The surface under study is a mostly helical face of the target, with tryptophans and aliphatic side chains set among many acidic residues and bordered by loops that carry several lysines. A nanobody has to cover the greasy patches and answer the charges at the same time.

The target is a SEC-C domain protein from Peptostreptococcus, possibly one domain of it: MLFQEWKNISENQASEEAEVKFWEEFLRAETYIYNDILNNKTQLVAGKVSDLAEKYNTSPEYFMGFLDGINESIEMTQDLEKIELDTQINIKIDWEKLYYNMVNVEAHWLYGLKGWEDILTEKVRKQIKKDHNRSKMVIKDDKVGRNDLCPCGSGKKYKKCCGK

The binder is a nanobody (VHH), and its starting sequence is: QVQLVESGGGSVQAGGSLRLSCAASGVRPSWNDMGWFRQAPGKQREFVAAINLILGETYYADSVKGRFTITRDNAKNTMYLQMDSLKPEDTAVYYCNARKYVTATRAEDYWGQGTQVTVSS

Predicted starting complex, target first:
């Protein structure tokens, strides 16, 4: 189970030193994938998992980490536990939701990527960052989803925080 | 098991200083952030300051920038908030937060019980 292998790697490193090294390596791999996507404006990420991992010069497990991270920022949430090496995926990115979510978890190495400049206007990007600093949210769709991270910065799901 | 215990709150006159501490257990350097949030009576909880545990970068809410300084002592697994030039508007319950990285766009949050800061005119 590819997703379970990803979770095991991300949760069960042998030492604190190994855990830090793992996260630095994964963040680098994840950044490479997002940088390629943003620079090419690849809104539709489609292909066999094994082929996509090879395309992005990463392991299938790290590619699953990328899918896990983007799953709340695509039009149709994927069932990650059903995805294997030979699974054909087809995901459509919601750019504004992706940027919002990256800002919300304070992933500056991702929302700071230069490729964003050709996808979202500076006004939209600045408003999203301002709303995070003030615990407000700007959303692209009509509403924040009930299971989305709350825009107030609490880290709880919206339904358990501001969306009661 | 994650535990966050705040200390250092209290009463101080405007212009004064306080230093908050958050003793953390079960939090590792591989986590994304530790930080402080505050809630004044009748208001929503708001972000104050955070420090990224991997990269060491700090950020502050505009309302506290230049007055508050967040630091971390890795050896003691303790985060500090130095609060200088305190104003009555800073009166609130201050909460320690740790954010465990799950994915690039999702995180799990853990919260302390809070410590009261009261700034009188």
């Amino acid at each position: 189970m590819l997703f379970q292998e990803w979770k095991n790697i991300s949760e069960n490193q042998a030492s604190e030193e190994a855990e830090v090294k793992f996260w630095e390596e994964f963040l680098r791999a994840e950044t490479y994938i997002y940088n390629d996507i943003l620079n090419n404006k690849t809104q539709l990420v489609a292909g066999k998992v094994s082929d996509l991992a090879e395309k992005y010069n990463t392991s299938p497990e790290y590619f699953m980490g990328f899918l896990d991270g983007i799953n709340e920022s695509i039009e149709m949430t994927q069932d990650l536990e059903k995805i294997e090496l030979d699974t054909q995926i087809n995901i459509k990115i919601d750019w504004e939701k992706l940027y919002y979510n990256m800002v919300n978890v304070e992933a500056h190495w991702l929302y700071g990527l230069k490729g964003w400049e050709d996808i979202l206007t500076e006004k939209v990007r600045k408003q999203i960052k301002k709303d995070h600093n003030r615990s407000k949210m700007v959303i692209k769709d009509d509403k924040v989803g009930r299971n989305d991270l709350c825009p107030c910065g609490s880290g709880k799901k919206y339904k358990k925080c501001c969306g009661k | 098991q994650v535990q966050l215990v705040e200390s250092g709150g209290g009463s101080v006159q405007a212009g004064g200083s306080l230093r908050l501490s958050c003793a953390a257990s079960g939090v590792r350097p591989s986590w994304n952030d530790m930080g402080w949030f505050r809630q004044a009576p009748g208001k929503q909880r708001e972000f104050v300051a955070a420090i990224n545990l991997i990269l060491g970068e700090t950020y502050y809410a505009d309302s506290v920038k230049g007055r508050f300084t967040i630091t971390r002592d890795n050896a003691k697994n303790t985060m500090y908030l130095q609060m200088d030039s305190l104003k009555p508007e800073d009166t609130a319950v201050y909460y320690c937060n740790a954010r465990k990285y799950v994915t690039a766009t999702r995180a799990e949050d853990y919260w302390g019980q809070g410590t009261q800061v009261t700034v009188s005119s």

Everything below, structures and outcomes alike, comes from a structure prediction model, and no experiment has tested it.

Both chains are numbered sequentially as shown. On the target, the helices present W23, L27, V105 and W109 as nonpolar or aromatic ground, with E16, E19, E30 and E106 as acids close by. E72 lies in a loop, as do I139 and K140. The starting nanobody is the first current lead. The model does not settle on a trustworthy placement for it, so its own contacts cannot be read.

## Mutant 1: D33N, L55M, Y101F, A104G

Four replacements arrive together: D33N in CDR1, L55M in CDR2, and Y101F and A104G in CDR3. D33N removes a negative charge, L55M swaps one flexible nonpolar chain for another, Y101F drops a hydroxyl, and A104G strips away a methyl group. What the old residues touch is unknown, because the placement is uncertain.

The mutant ranks about level with the current lead, which stays. The new placement is no clearer, so the contacts cannot say whether the four changes are each neutral or offset one another.

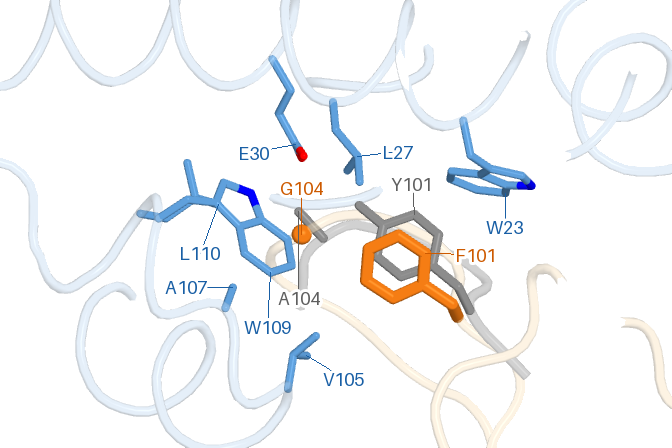
Close-up of Y101F and A104G, old side chains gray and new ones orange, with target residues W23, L27, E30, V105, A107, W109 and L110 in blue. Only one of the repeated predictions is pictured each time, with dashes for its possible hydrogen bonds; a bond that most other predictions lack is treated as absent in the text.

## Mutant 2: P29T

This replacement sits in CDR1, where a rigid proline gives way to a small polar threonine. No reliable contact is available for P29.

Predicted affinity is essentially unchanged, and the current lead stays. T29 has no dependable placement either, so the result has no structural explanation.

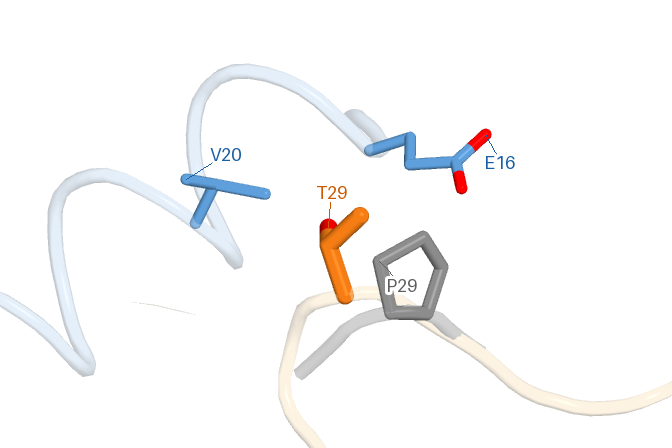
Close-up of P29T with target residues E16 and V20.

## Mutant 3: R28Y, S30R, Y101L, A107S

Two replacements fall in CDR1: R28Y removes a positive charge and S30R introduces one. Two more fall in CDR3: Y101L trades an aromatic ring for an aliphatic chain, and A107S adds a hydroxyl. The old contacts remain unreadable.

This mutant ranks lower, and none of its replacements is kept. The new side chains have no reliable placement, and with four changes at once the loss cannot be pinned on any one of them.

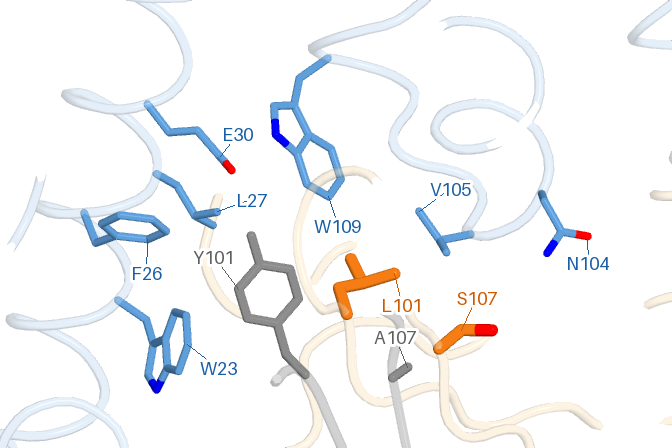
Close-up of Y101L and A107S with target residues W23, F26, L27, E30, N104, V105 and W109.

## Mutant 4: T103S

In CDR3, threonine becomes serine, which keeps the hydroxyl and loses a methyl group. The contacts of T103 are not known at this stage.

The ranking barely moves, so the current lead is retained. No contact can be read for S103, though a change this small might well be tolerated.

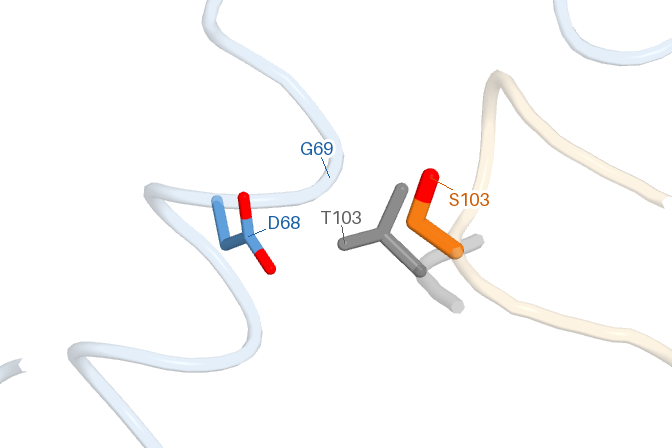
Close-up of T103S with target residues D68 and G69.

## Mutant 5: Y101H

Position 101 in CDR3 is tested alone, with histidine replacing tyrosine. The ring becomes smaller and more polar. Y101 itself has no trustworthy contacts to compare.

Again the mutant is about equal to the current lead and is not carried forward. H101 comes only faintly near the target's W23, too little contact to account for the result.

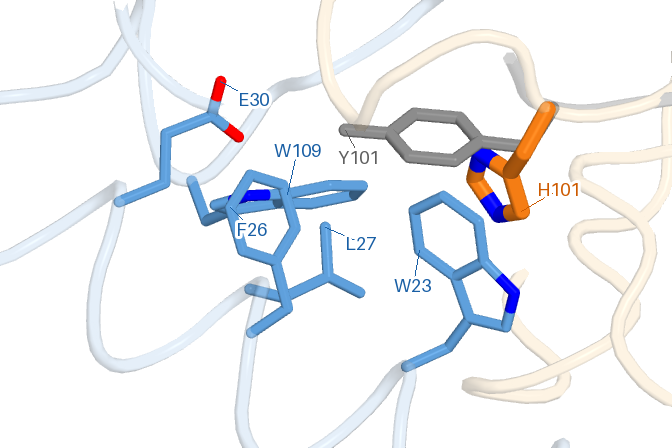
Close-up of Y101H with target residues W23, F26, L27, E30 and W109.

## Mutant 6: D109E

D109 lies near the end of CDR3. Replacing it with glutamate keeps the negative charge and lengthens the side chain. What D109 touches cannot be read.

The mutant ranks far higher and becomes the current lead. E109 now forms a salt bridge with the target's K136. A likely reason is that the longer acid reaches this lysine better, although the uncertain earlier placement prevents a direct comparison.

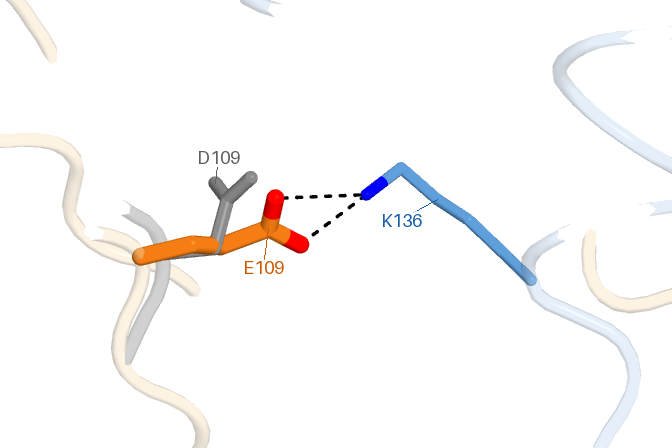
Close-up of D109E, with the old binder laid onto the new pose and target residue K136 drawn.

## Mutant 7: S30I, N32E, L55D, T105V

With the current lead now placed, the old contacts can be read. In CDR1, S30 hydrogen-bonds to the target's E19 and rests against E19 and V20, while N32 lies against W109. In CDR2, L55 covers L27, R28 and W109. In CDR3, T105 hydrogen-bonds to the backbone of G69 and touches N101. The replacements are S30I, N32E, L55D and T105V.

Predicted affinity decreases sharply, and the current lead stays. The confident placement is gone, so no new contacts can be read. The set removes two polar side chains that hydrogen-bond and puts acids at two sites that touch W109, which may be costly, but the individual effects cannot be separated.

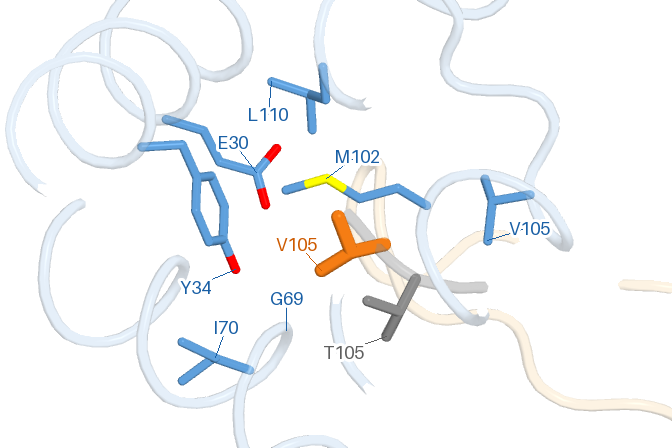
Close-up of T105V with target residues E30, Y34, G69, I70, M102, V105 and L110.

## Mutant 8: R99I

R99, at the start of CDR3, lies against the target's E106. Isoleucine takes its place, giving up the positive charge for a branched nonpolar chain.

The mutant ranks about the same, so R99 remains in the current lead. I99 still touches E106, and the binder's A104 gains contact with G69. But the binder's D33 now sits close to E106, acid near acid. That repulsion may offset whatever the isoleucine offers.

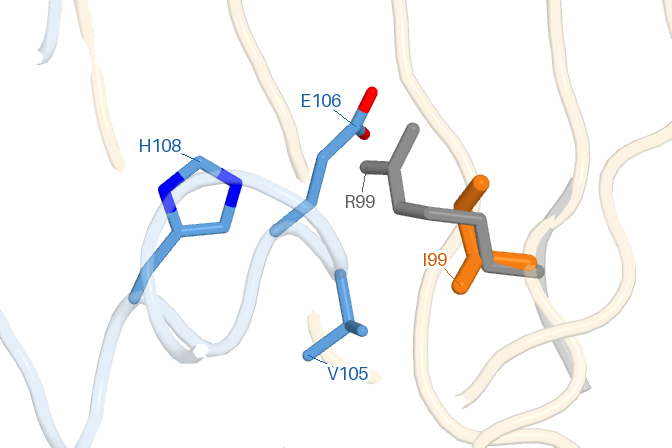
Close-up of R99I with target residues V105, E106 and H108.

## Mutant 9: E109N

Here the glutamate in CDR3 that pairs with the target's K136 is replaced by asparagine, which is shorter and uncharged.

The change is predicted to impair binding, and E109 is kept. N109 makes no steady contact with the target. Elsewhere, R99 gains a salt bridge with E106 and A104 meets G69, while L55 loses L27 and W111 loses K136. Asparagine cannot form a salt bridge, so losing the charge pair is the probable cost, and the new contacts do not seem to make up for it.

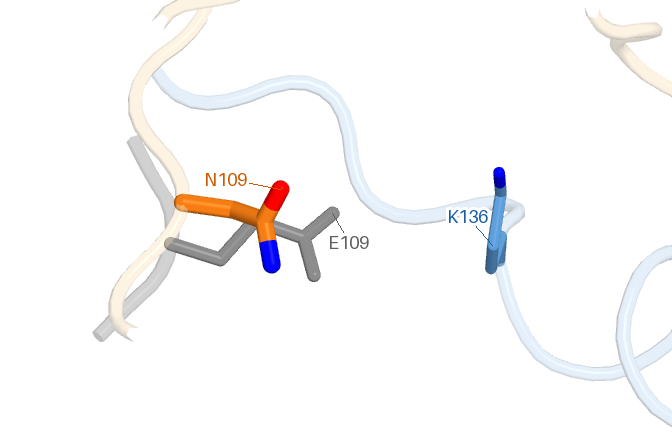
Close-up of E109N with target residue K136.

## Mutant 10: D33T

D33 in CDR1 has only marginal contact with the target's E106 and H108. Threonine replaces it, smaller in charge terms because it has none, yet still polar.

The mutant ranks higher and becomes the current lead. T33 is itself only lightly in contact, now with E106 and W109. R99 of the binder gains a salt bridge with E106, though it also comes near K136, a like charge. Taking an acid away from the neighborhood of E106 probably eases repulsion.

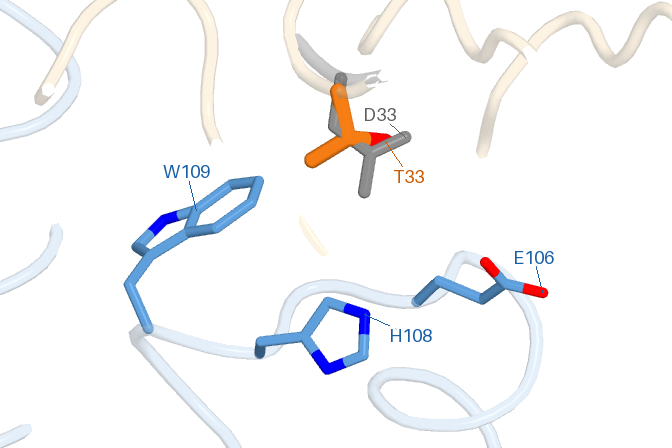
Close-up of D33T with target residues E106, H108 and W109.

## Mutant 11: N52D

N52 in CDR2 rests against the target's W109. Aspartate is nearly the same size but carries a negative charge.

Predicted affinity decreases, and N52 stays. D52 keeps only a slight touch on W109. Its neighbors suffer too: I54 loses V20 and L27, and L55 loses R28. A charged group is likely a poorer partner for the tryptophan than the neutral amide.

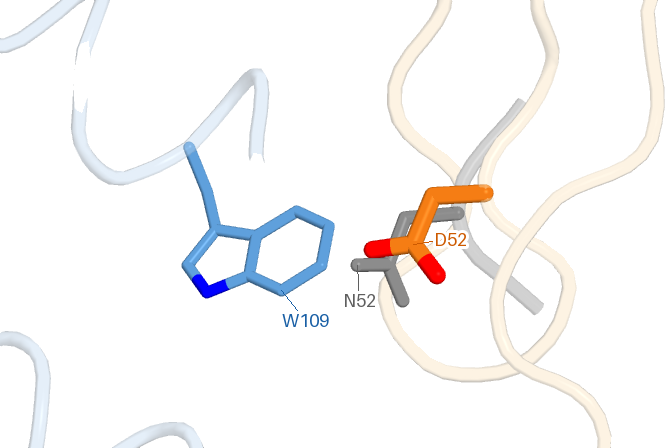
Close-up of N52D with target residue W109.

## Mutant 12: R99I

The same replacement returns, now in a lead that carries T33 rather than D33. In this setting R99 does more: it hydrogen-bonds to the backbone of the target's N104, touches V105 and E106, and forms a salt bridge with E106, while sitting near the like-charged K136.

This time the mutant ranks higher, and I99 enters the current lead. I99 keeps its contact with E106. N97 gains a hydrogen bond to E106, Y101 reaches V105, and T105 reaches E72. In exchange, T105 loses its hydrogen bond to the backbone of G69, and R106 loses a salt bridge with E72. With no acid at position 33, the arginine may be less needed beside E106, and its removal also takes a positive charge away from K136.

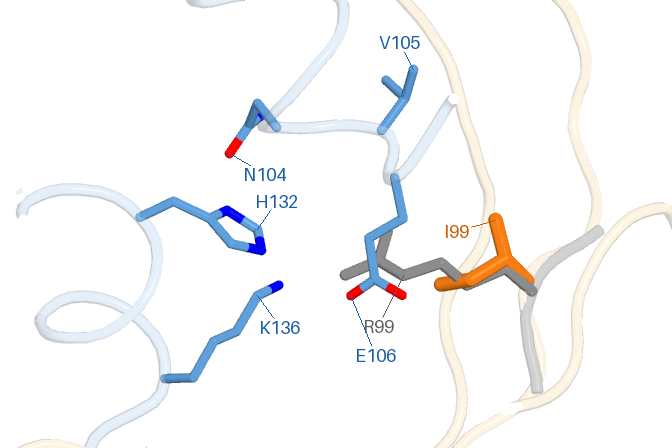
Close-up of R99I with target residues N104, V105, E106, H132 and K136.

## Mutant 13: N32I

N32 in CDR1 lies against the target's W109. Isoleucine replaces the polar amide with a nonpolar chain.

The result is a near tie, and N32 is retained. I32 does gain ground, covering W23 and L27 as well as W109. Meanwhile P29 lets go of E16, S30 of V20, and L55 of W109. The added nonpolar contact is plausibly canceled by these losses.

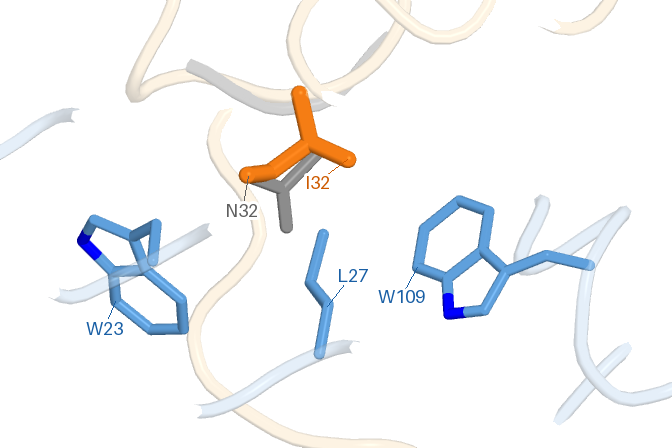
Close-up of N32I with target residues W23, L27 and W109.

## Mutant 14: V102E

V102, in CDR3, has only a glancing contact with the target's W23. The replacement is glutamate, so a nonpolar side chain becomes a charged one.

The mutant ranks higher, and E102 joins the current lead. Its contact with W23 is as slight as before, and nothing else in the interface is seen to change. The contacts do not explain the gain.

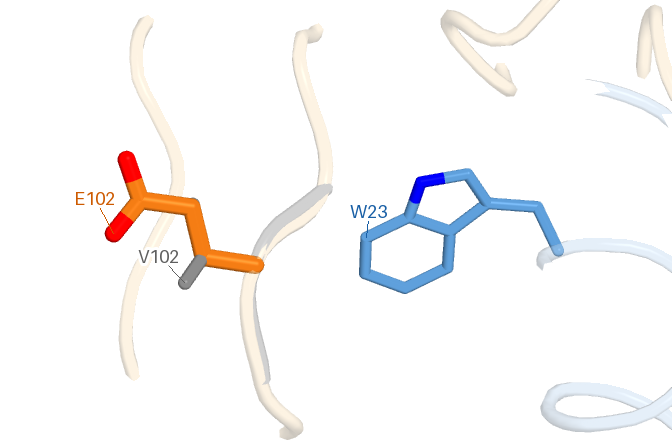
Close-up of V102E with target residue W23.

## Mutant 15: S30P, Y101A, T105D, R106Y

In CDR1, S30 hydrogen-bonds to the target's E19 and rests on E19 and V20. In CDR3, Y101 touches W23, L27, E30, V105 and W109 and hydrogen-bonds to E30. T105 lies against E72 and N101, and R106 forms a salt bridge with D68 while sitting near K7. The replacements are S30P, Y101A, T105D and R106Y.

The combination ranks lower, and the current lead is unchanged. P30 touches W23 instead, A101 keeps only V105, D105 puts an acid near E72, and Y106 merely grazes V105. P29 swaps E16 for E19 and V20, N52 gains W109, and I54 loses V20. The set gives up a large aromatic contact and a salt bridge, a reasonable explanation for the loss as a whole, but no single replacement is isolated.

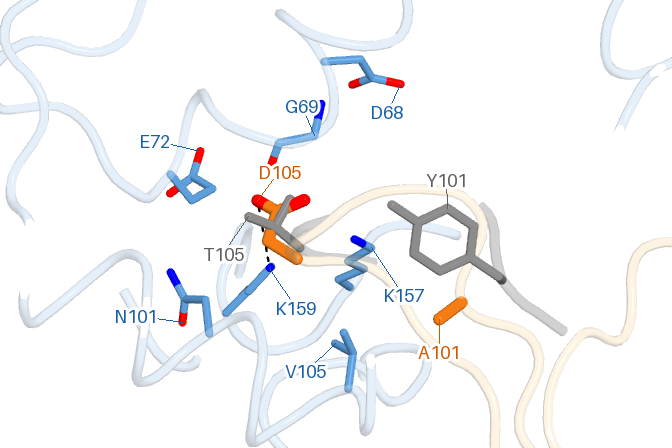
Close-up of T105D and Y101A with target residues D68, G69, E72, N101, V105, K157 and K159.

## Mutant 16: S30Y

Position 30 in CDR1 is now changed alone. Serine, with its hydrogen bond to the target's E19 and its contact with E19 and V20, becomes the much larger tyrosine.

Predicted affinity holds steady, and S30 stays. Y30 covers E16, E19, V20 and W23, but the serine's hydrogen bond is gone, and so is the salt bridge between the binder's R28 and E19. More aromatic surface appears to be balanced by lost polar and charged contacts.

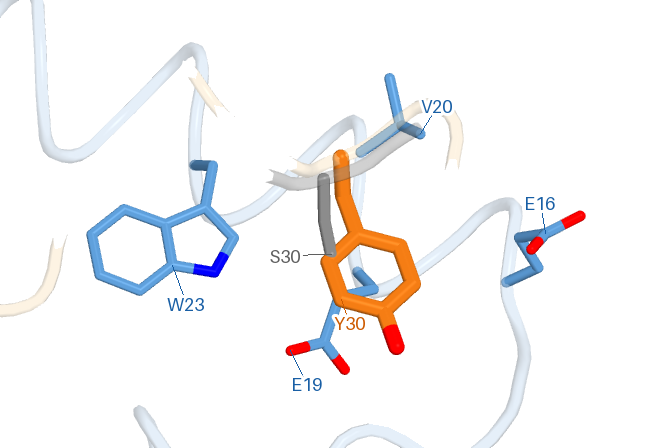
Close-up of S30Y with target residues E16, E19, V20 and W23.

## Mutant 17: N32S, T33S, T105A, E109L

In CDR1, N32 rests on the target's W109, and T33 lightly meets E106, H108 and W109. In CDR3, T105 touches E72 and N101, while E109 pairs with K136 but also sits near the like-charged E106. The replacements are N32S, T33S, T105A and E109L.

The mutant ranks higher, and all four replacements pass into the current lead. S32 keeps W109, S33 keeps only a light touch on E106, and A105 keeps both E72 and N101. L109 gives up the salt bridge and lies against E106 instead. R106 gains a salt bridge with E72, while I54 loses V20 and L55 loses W109. Removing the acid beside E106 may help, but the four effects cannot be told apart.

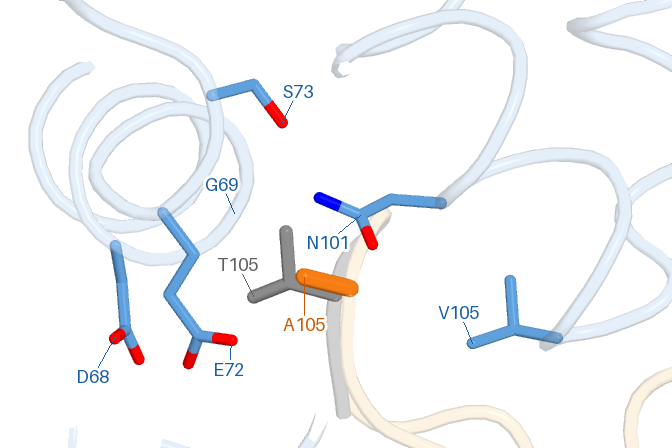
Close-up of T105A with target residues D68, G69, E72, S73, N101 and V105.

## Mutant 18: L109I

L109 in CDR3 lies against the target's E106. Isoleucine has the same size and nonpolar character, with its branch in a different place.

The two rank about the same, and L109 remains. I109 keeps the contact with E106, consistent with so conservative a change.

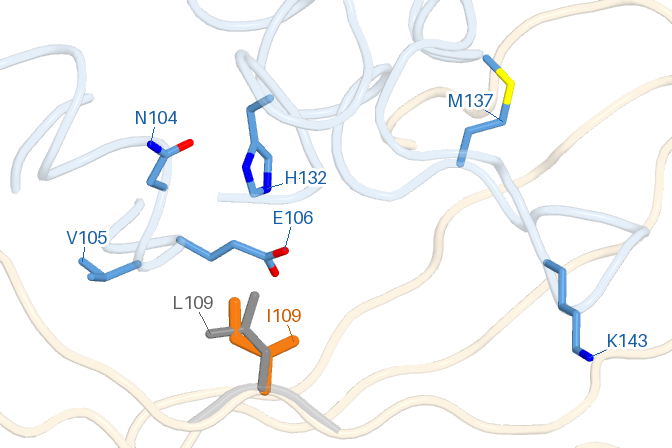
Close-up of L109I with target residues N104, V105, E106, H132, M137 and K143.

## The best design and what the target favors

The best design overall is mutant 17. It ranks far above the starting nanobody and has a confident predicted interface. Relative to the start it carries N32S, D33S, R99I, V102E, T105A and D109L.

Final binder sequence: QVQLVESGGGSVQAGGSLRLSCAASGVRPSWSSMGWFRQAPGKQREFVAAINLILGETYYADSVKGRFTITRDNAKNTMYLQMDSLKPEDTAVYYCNAIKYETAARAELYWGQGTQVTVSS

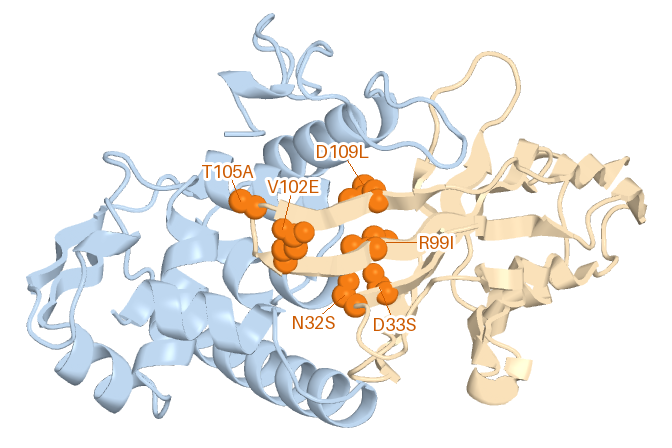
The whole final complex, target pale blue and binder pale orange, with the side chains that differ from the start shown as orange spheres.

In the modelled interface, CDR3 carries much of the contact. Y101 of the binder spans the target's W23, L27, E30, V105 and W109, and the predictions favor an aromatic residue there. Phenylalanine, in a mixed set, and histidine, alone, roughly hold rank, whereas leucine and alanine appear only in mixed sets that fall. R106 pairs with D68 and E72, which suits a positive side chain, though its only replacement also came in a mixed set. Position 105 seems to need something small beside E72 and N101: alanine sits in a mutant that gains, valine and aspartate in ones that lose.

Around E106 the predictions favor few acids. Removing D33 helps on its own, and I99 helps only once that acid is gone. Position 109 depends on context: glutamate there is expected to be far better than the original aspartate, asparagine is worse than glutamate, and leucine or isoleucine serves well in the final setting.

In CDR1, S30 and R28 engage E19. A small polar residue at 30 does well, and tyrosine matches it without improving on it. In CDR2, I54 and L55 offer nonpolar chains to W23, L27 and their surroundings, and N52 is better left uncharged.

What to avoid, then, is an acid placed against W109 or close to E106 or E72, and the loss of the tyrosine at 101 or the arginine at 106 without a replacement for their contacts. The rule about acids has limits, since E102 is predicted to help for reasons the contacts do not show. Where replacements were made together, these preferences remain tentative.